Mutating a nanobody against a Zn-ribbon OB-fold protein

The target is a Zn-ribbon domain-containing OB-fold protein from Actinomycetes.

Target sequence: MDPSPFSGGTMDLRDVPAPDLDDPLFQGYWAGTAKGKLILPRCSGCERMNWPPRAMCPHCRSLKFEWEEHRPSGTLFSWTVVGRATAPGYREVPYTVGIIALDDAPVRLMGTVVGVEPDDIAMDMPLSARFTKAGSSLEFTVVQWGPALSRPVSSI

Starting nanobody, numbered sequentially along the chain: EVQLVESGGGLVQTGGSLRLSCTASGSISSMIIMGWYRQVPGTQYELVAGITKGGFIFYEDSVKGRFTISRDNAKNTLYLQMNSLKPEDTGMYYCAGLRAGSSRNSWGQGTQVTVSS

Predicted structure:
């Protein structure tokens, strides 16, 4: 019997098609995930985080961005359970997709939520990134999110 | 709220072993994740190891291959087997858990681990 994405904390992602790894807008991100790091762009002109990446900052029109590492931790902002296998390569249903609010930046990321049953999910639950190998002929690393323990100073 | 109580700490020489236990006042089967933190006085808490309800396990890099986390739902107990101990493993070790449907950890009071050179 195959483990579910809810119980085993992983999914078989070999059939997920690789993104355009040569896309200059996302190069820093994919280089980061390959190293197990969450690397996101910040505008050099106004210092705002820009996700998803853009060629020009929508706030100050700068063309210059710095790619910086962020802690791969956050909280669950929203989620949905996907019951049909409609996304390429995501064959194992059901699975959870979430929006994650990062702890150290005003950025929300979308990704699969693994290692927790839907009935156990709570808004604002702490999550940490899993850097999961995907693809077959062209391998890449996708970020999935799983349960985490929050840092002790967040008792409220 | 579930209360967590740690035990198994002590003084051990470099290269030695200890097994920490964490016993819960309620069922740990509702804990979607449990784990161990450690703190050297004057430093931030460091997450050492964690285990989800479904059995997914992760470790801090410096303890991989030396520490083993496990949970026994029937005994209501979380374990941390610590082998090949080093002086830098010295600290107060805390058990923590996140109950299903909650956004906040439960914490134990800690158990001291001291590794002499």
């Amino acid at each position: 019997m195959d483990p579910s994405p809810f119980s085993g904390g992983t999914m078989d992602l070999r059939d997920v098609p690789a993104p355009d790894l040569d896309d200059p807008l996302f190069q820093g991100y994919w280089a980061g995930t390959a190293k197990g790091k969450l690397i996101l762009p910040r505008c050099s002109g106004c210092e705002r985080m820009n996700w998803p990446p853009r060629a020009m900052c929508p706030h100050c029109r700068s063309l210059k961005f710095e790619w910086e590492e962020h802690r791969p931790s956050g909280t669950l902002f929203s989620w949905t359970v996907v019951g049909r296998a409609t996304a390429p390569g995501y064959r194992e249903v059901p699975y959870t997709v979430g929006i994650i609010a990062l702890d150290d930046a005003p950025v929300r990321l979308m990704g699969t939520v693994v290692g927790v049953e839907p009935d156990d999910i709570a808004m604002d639950m702490p999550l940490s990134a899993r850097f999961t190998k995907a693809g077959s002929s062209l391998e890449f690393t996708v970020v999935q999110w799983g349960p985490a323990l929050s840092r002790p100073v967040s008792s409220i | 709220e579930v209360q967590l109580v740690e035990s198994g700490g002590g003084l051990v020489q470099t290269g030695g072993s200890l097994r920490l236990s964490c016993t819960a006042s309620g069922s740990i089967s509702s804990m979607i994740i449990m784990g161990w933190y450690r703190q050297v006085p004057g430093t931030q808490y460091e997450l050492v190891a964690g285990i989800t309800k479904g059995g997914f396990i992760f470790y801090e890099d410096s303890v991989k291959g030396r520490f083993t986390i496990s949970r026994d739902n029937a005994k209501n107990t979380l374990y941390l087997q610590m082998n090949s101990l080093k002086p830098e493993d010295t600290g107060m070790y805390y058990c923590a858990g996140l109950r299903a449907g909650s956004s906040r950890n439960s914490w134990g009071q800690g158990t001291q681990v001291t590794v002499s050179s």

Every structure and outcome here is a computed prediction, and no binding has been measured.

Step 1 mutates the binder from F to R at position 56 in CDR2, and from L to R at position 98 and S to F at position 103 in CDR3. The original residues rest against the target's R130, P126 and D124, respectively. How does the variant's affinity compare with that of the starting design, our baseline?

Prediction: It falls far short, and no reliable bound arrangement emerges. An arginine facing target R130 may be repelled, and another may suit the nonpolar ring of P126 poorly, but their effects cannot be separated.

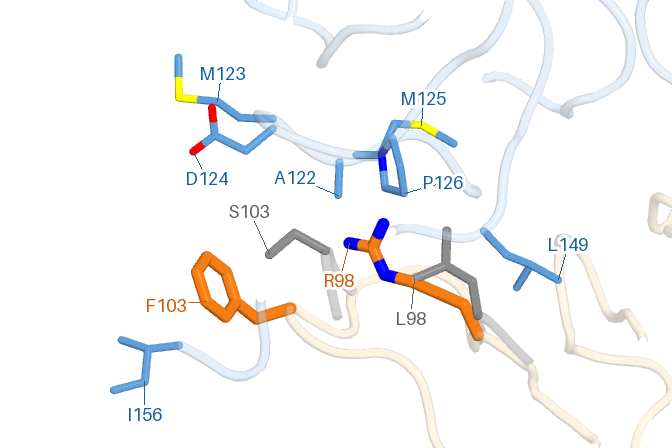
L to R at position 98 and S to F at position 103 are overlaid on the baseline pose near target D124 and P126, with old side chains gray, new ones orange and target residues blue. Each close-up shows one of several predicted models, with close polar atoms joined by dashes; only those that persist from model to model count as bonds in the text.

Step 2 changes CDR1, with I to N at position 32 and G to L at position 35. I32 contacts target V116 and D120, while G35 only grazes target L149. Could this cost the binder some grip?

Prediction: Yes, the modelled grip loosens greatly, leaving the binder's placement uncertain. Asparagine probably offers V116 a poorer nonpolar partner, and leucine may not fit where glycine sits.

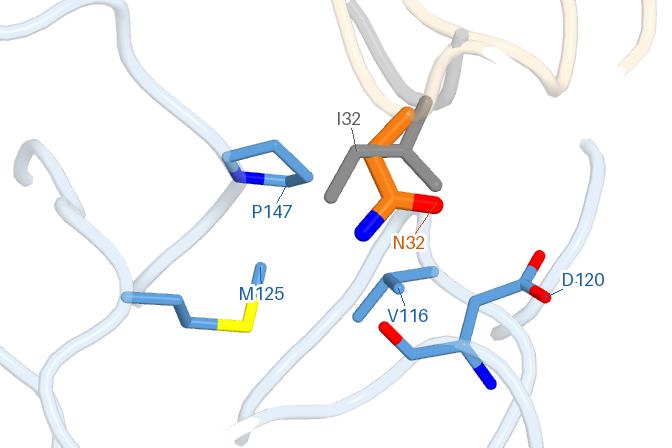
I to N at position 32 is overlaid on the baseline pose beside target V116 and D120.

Step 3 tries I to K at position 33 in CDR1 and S to V at position 103. I33 lies along target P147, A148 and L149, and S103 meets target D124. Should we worry about binding?

Prediction: Yes, binding is expected to worsen. K33 hydrogen bonds to the backbone of P147 but leaves A148, while V103 stays against D124. Elsewhere, binder G101 loses its backbone hydrogen bond with target D120, and binder A96 parts from L149. The new bond may not repay the cost of putting a charge on a nonpolar patch.

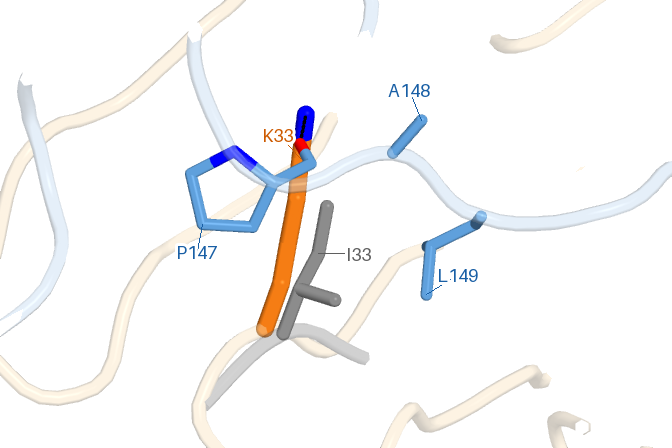
I to K at position 33 is shown with target P147, A148 and L149.

Step 4 combines I to L at position 33 with two CDR2 mutations, G to D at position 54 and G to R at position 55. I33 covers target P147 through L149, G54 brushes target S7, and G55 has no lasting partner. Will the target be held less tightly?

Prediction: Yes, less tightly in the model. L33 keeps the same partners, D54 meets S7 and hydrogen bonds to the backbone of target G8, and R55 finds no stable contact. Binder F56, however, loses target R130. Replacing both glycines may reshape the loop.

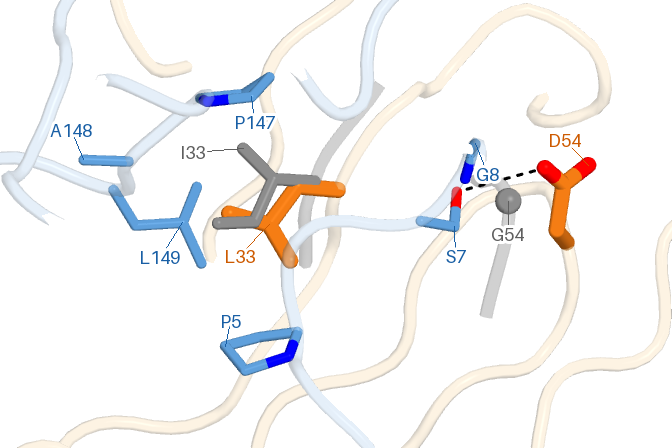
I to L at position 33 and G to D at position 54 appear with target S7, G8 and P147 through L149.

Step 5 pairs I to K at position 33 with R to P at position 104 in CDR3. I33 sits on target P147 through L149, whereas R104 makes no consistent contact. How does this alter recognition of the target?

Prediction: Computed recognition worsens sharply, with no dependable pose. Lysine again brings charge to a nonpolar surface, and proline may distort CDR3 even from a position outside the interface.

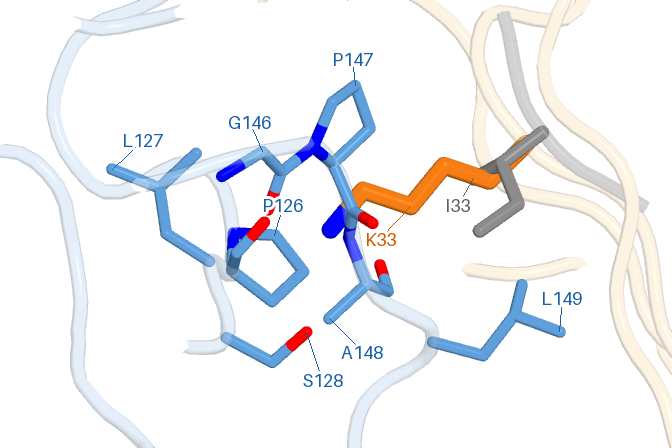
I to K at position 33 is placed on the baseline pose near target P147, A148 and L149.

Step 6 works within CDR3: A to M at position 96, L to Q at position 98 and S to L at position 102. A96 touches target L149, L98 touches target P126, and S102 skims target A122 and M125. How does the variant measure up to the baseline?

Prediction: Its expected affinity is far lower, and its contacts are too uncertain to read. Methionine may crowd L149, while glutamine makes a nonpolar contact site polar.

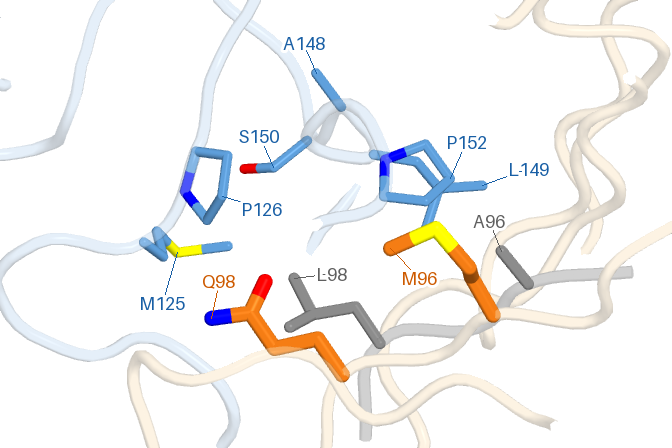
A to M at position 96 and L to Q at position 98 are shown with target P126 and L149.

Step 7 introduces F to K at position 58 in CDR2 and N to K at position 105 in CDR3. F58 has no regular partner, while N105 touches target L149 and hydrogen bonds to the backbone of target S150. Could the grip suffer?

Prediction: Yes, the predicted grip is much looser. K105 touches S150 but gives up the hydrogen bond and L149, and K58 remains without a partner. A short polar side chain probably suits position 105 better, although position 58 may share the blame.

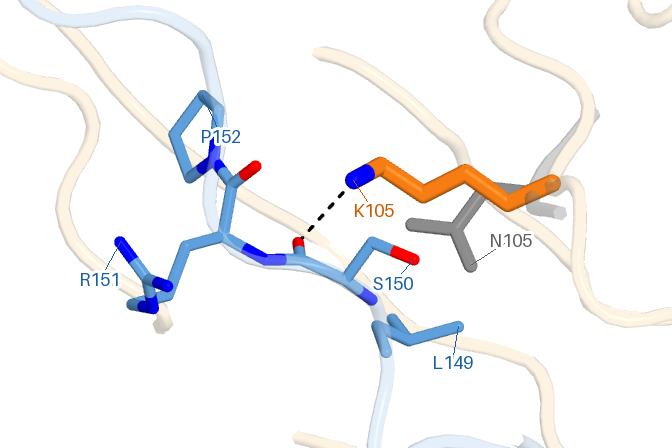
N to K at position 105 appears beside target L149, S150 and R151.

Step 8 makes S to D at position 102, S to H at position 103 and N to R at position 105. On the target, S102 brushes A122 and M125, S103 meets D124, and N105 engages L149 and S150. Is there reason to fear for binding?

Prediction: Yes, binding is predicted to be much worse, and no convincing complex forms. Arginine may be too long to replace asparagine's hydrogen bond, but there are no trustworthy contacts to confirm this.

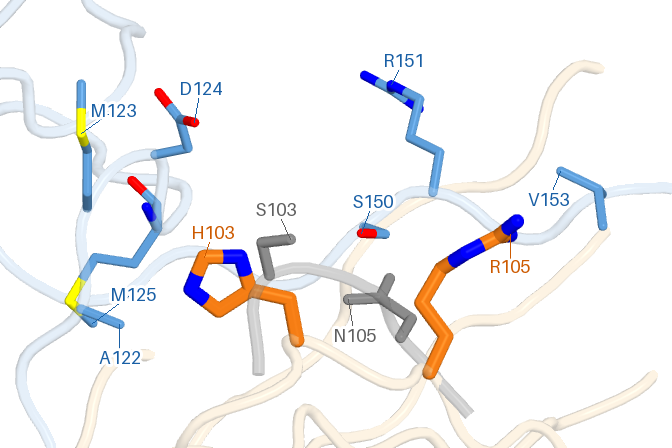
S to H at position 103 and N to R at position 105 are drawn with target D124, S150 and R151.

Step 9 brings T to V at position 52 in CDR2, G to F at position 54 and A to G at position 96. T52 lightly touches target G115 and R130, G54 grazes target S7, and A96 rests on target L149. Will the target be bound less tightly?

Prediction: No, more tightly in the model, and this becomes the baseline. V52 settles against G115, and F54 spreads over target F6, S7 and E117. G96 hardly reaches L149, but binder W107 now does, while binder Y37 gains target S150 and binder L98 gains target M125. Added nonpolar surface in CDR2 plausibly helps, though no single mutation can claim the gain.

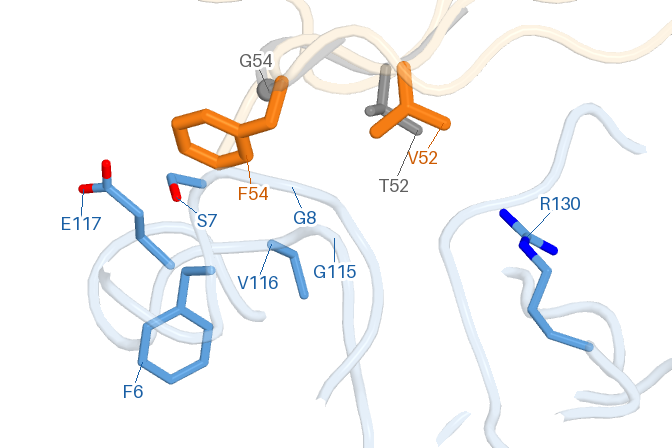
T to V at position 52 and G to F at position 54 are shown with target F6, S7, G115 and E117.

Step 10 tests A to Y at position 100 in CDR3 and N to T at position 105. A100 lies against target D120, and N105 holds target L149 and the S150 backbone. What happens to recognition?

Prediction: Modelled recognition worsens, although both new residues keep the old contacts. Binder W107 gains a hydrogen bond to the S150 backbone, but binder Y37 loses its packing against L149 and S150, and binder F54 leaves target F6. The cost may come from a shift in how the whole binder sits.

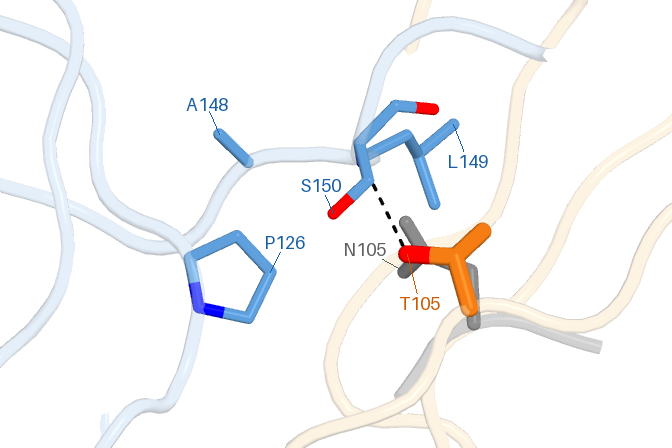
N to T at position 105 is shown beside target L149 and S150.

Step 11 makes I to R at position 32, G to F at position 35 and, in CDR3, G to I at position 97. I32 now contacts target V116, D120 and P147, and both glycines just reach target L149. How does affinity compare with the baseline?

Prediction: Computed affinity falls far below it, with no credible pose. Arginine could in principle pair with D120, but it sacrifices a compact nonpolar side chain, and the bulky glycine replacements may fill the space L149 needs.

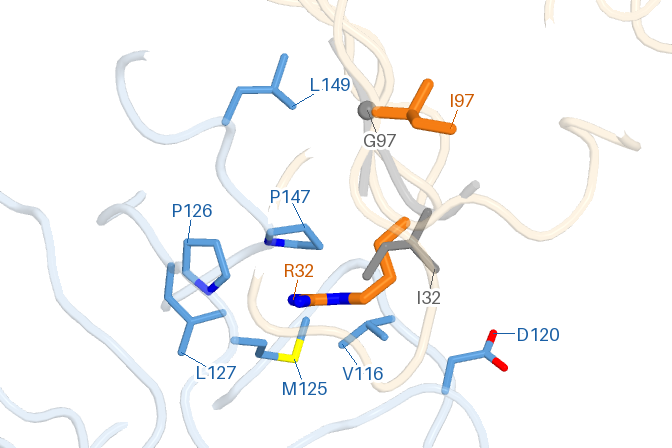
I to R at position 32 and G to I at position 97 are overlaid on the baseline pose near target V116, D120 and L149.

Step 12 combines I to L at position 33 with A to S at position 100. I33 lines target P147 through L149, and A100 touches target D120. Might the binder lose some grip?

Prediction: Yes, the grip is expected to loosen. L33 keeps its partners, S100 adds a hydrogen bond to D120, and binder Y94 and W107 reach target R151. However, binder Y37 loses its packing on target S150 and P152, and binder Y45 also leaves P152. Those framework losses may outweigh the gains.

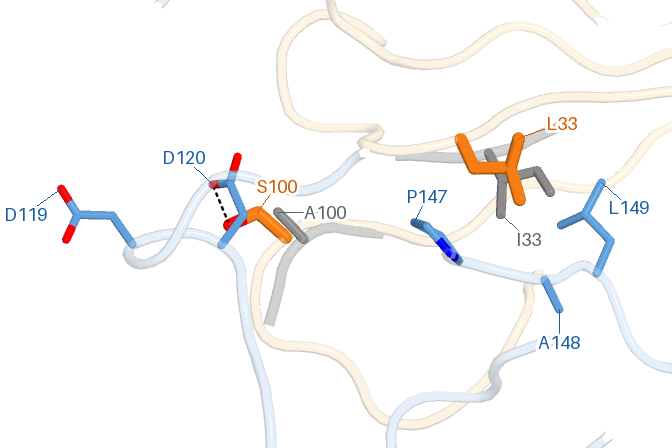
I to L at position 33 and A to S at position 100 appear with target D120 and P147 through L149.

Step 13 joins I to L at position 33 with G to K at position 97. I33 contacts target P147 through L149, and G97 sits at the edge of L149. Should we be concerned about binding?

Prediction: Yes, predicted binding deteriorates badly, and the binder cannot be placed reliably. A long, charged side chain beside L149 is a plausible cause, though the leucine may contribute.

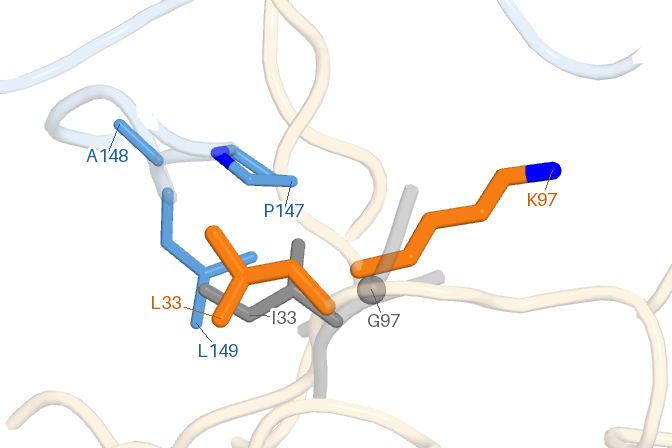
I to L at position 33 and G to K at position 97 are set on the baseline pose beside target P147, A148 and L149.

Step 14 tries I to V at position 33 and L to I at position 98. I33 rests on target P147 through L149, and L98 on target M125 and P126. Will the hold on the target weaken?

Prediction: No, the modelled hold tightens, and both mutations join the baseline. V33 retains its partners, while I98 keeps P126 and trades M125 for L149. Binder Y45 and Y94 gain target I156, and binder V52 gains P147, although binder I32 leaves P147 and binder N105 leaves L149. These side chains, both branched close to the backbone, may seat the target's tail more snugly.

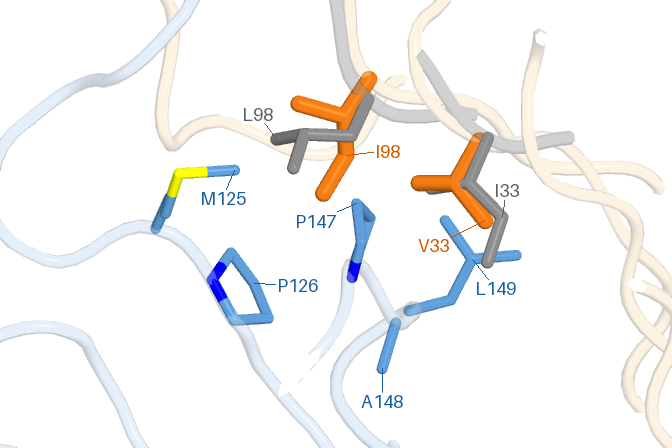
I to V at position 33 and L to I at position 98 are drawn with target M125, P126 and P147 through L149.

Step 15 makes I to V at position 32 and F to V at position 58. In this baseline, I32 touches target D120, and F58 skims target R130, P147 and A148. How does recognition change?

Prediction: Computed recognition improves, and both mutations are kept. V32 contacts target V116 as well as D120, V58 has no persistent partner, and binder S103 loses target M125. Valine may fit better beside V116, but the contacts do not reveal what position 58 contributes.

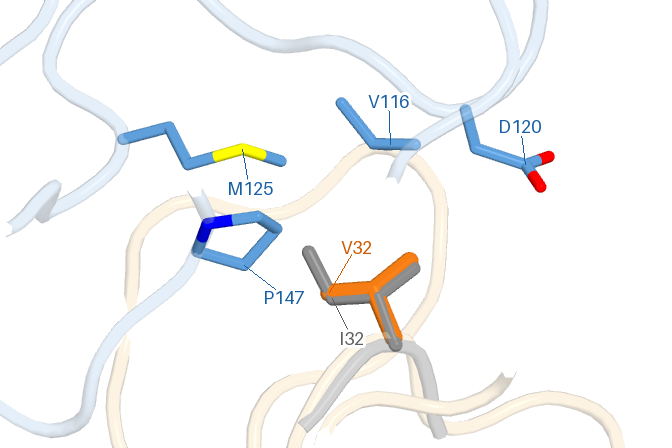
I to V at position 32 is shown with target V116 and D120.

The best design overall comes from step 15 and is predicted to be far better than the start. It carries V32, V33, V52, F54, V58, G96 and I98.

Final sequence: EVQLVESGGGLVQTGGSLRLSCTASGSISSMVVMGWYRQVPGTQYELVAGIVKFGFIVYEDSVKGRFTISRDNAKNTLYLQMNSLKPEDTGMYYCGGIRAGSSRNSWGQGTQVTVSS

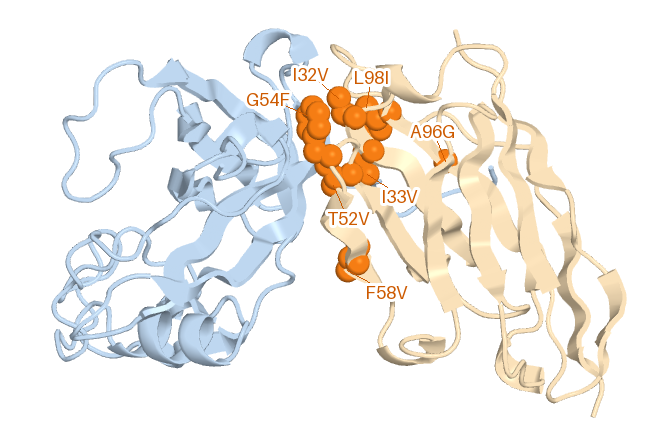
The whole final complex shows the target in pale blue and the binder in pale orange, with side chains that differ from the start as orange spheres.

Against this target, the predictions favor compact, branched, nonpolar side chains: binder V32 against V116 and D120, V33 against P147 and A148, V52 against G115, and I98 against P126 and L149. Larger rings find room in CDR2, where F54 meets target S7 and E117 and F56 meets target R130.

The favored design also holds the target's tail, from L149 to I156, with framework residues Y37, Q44, Y45, Y94 and W107. Its CDR3 keeps small residues, A100 and S103, against target D120 and D124, along with hydrogen bonds from binder G101 and N105 to the backbones of target D120 and S150.

The predictions disfavor variants with bulk at binder positions 35, 96 and 97 around target L149, polar or charged residues at 32, 33 and 98, leucine at 33, or long positive side chains at 105. These mutations all come in combinations, so each preference is an inference. An extra hydrogen bond is no guarantee of better predicted binding, especially when contacts elsewhere slip.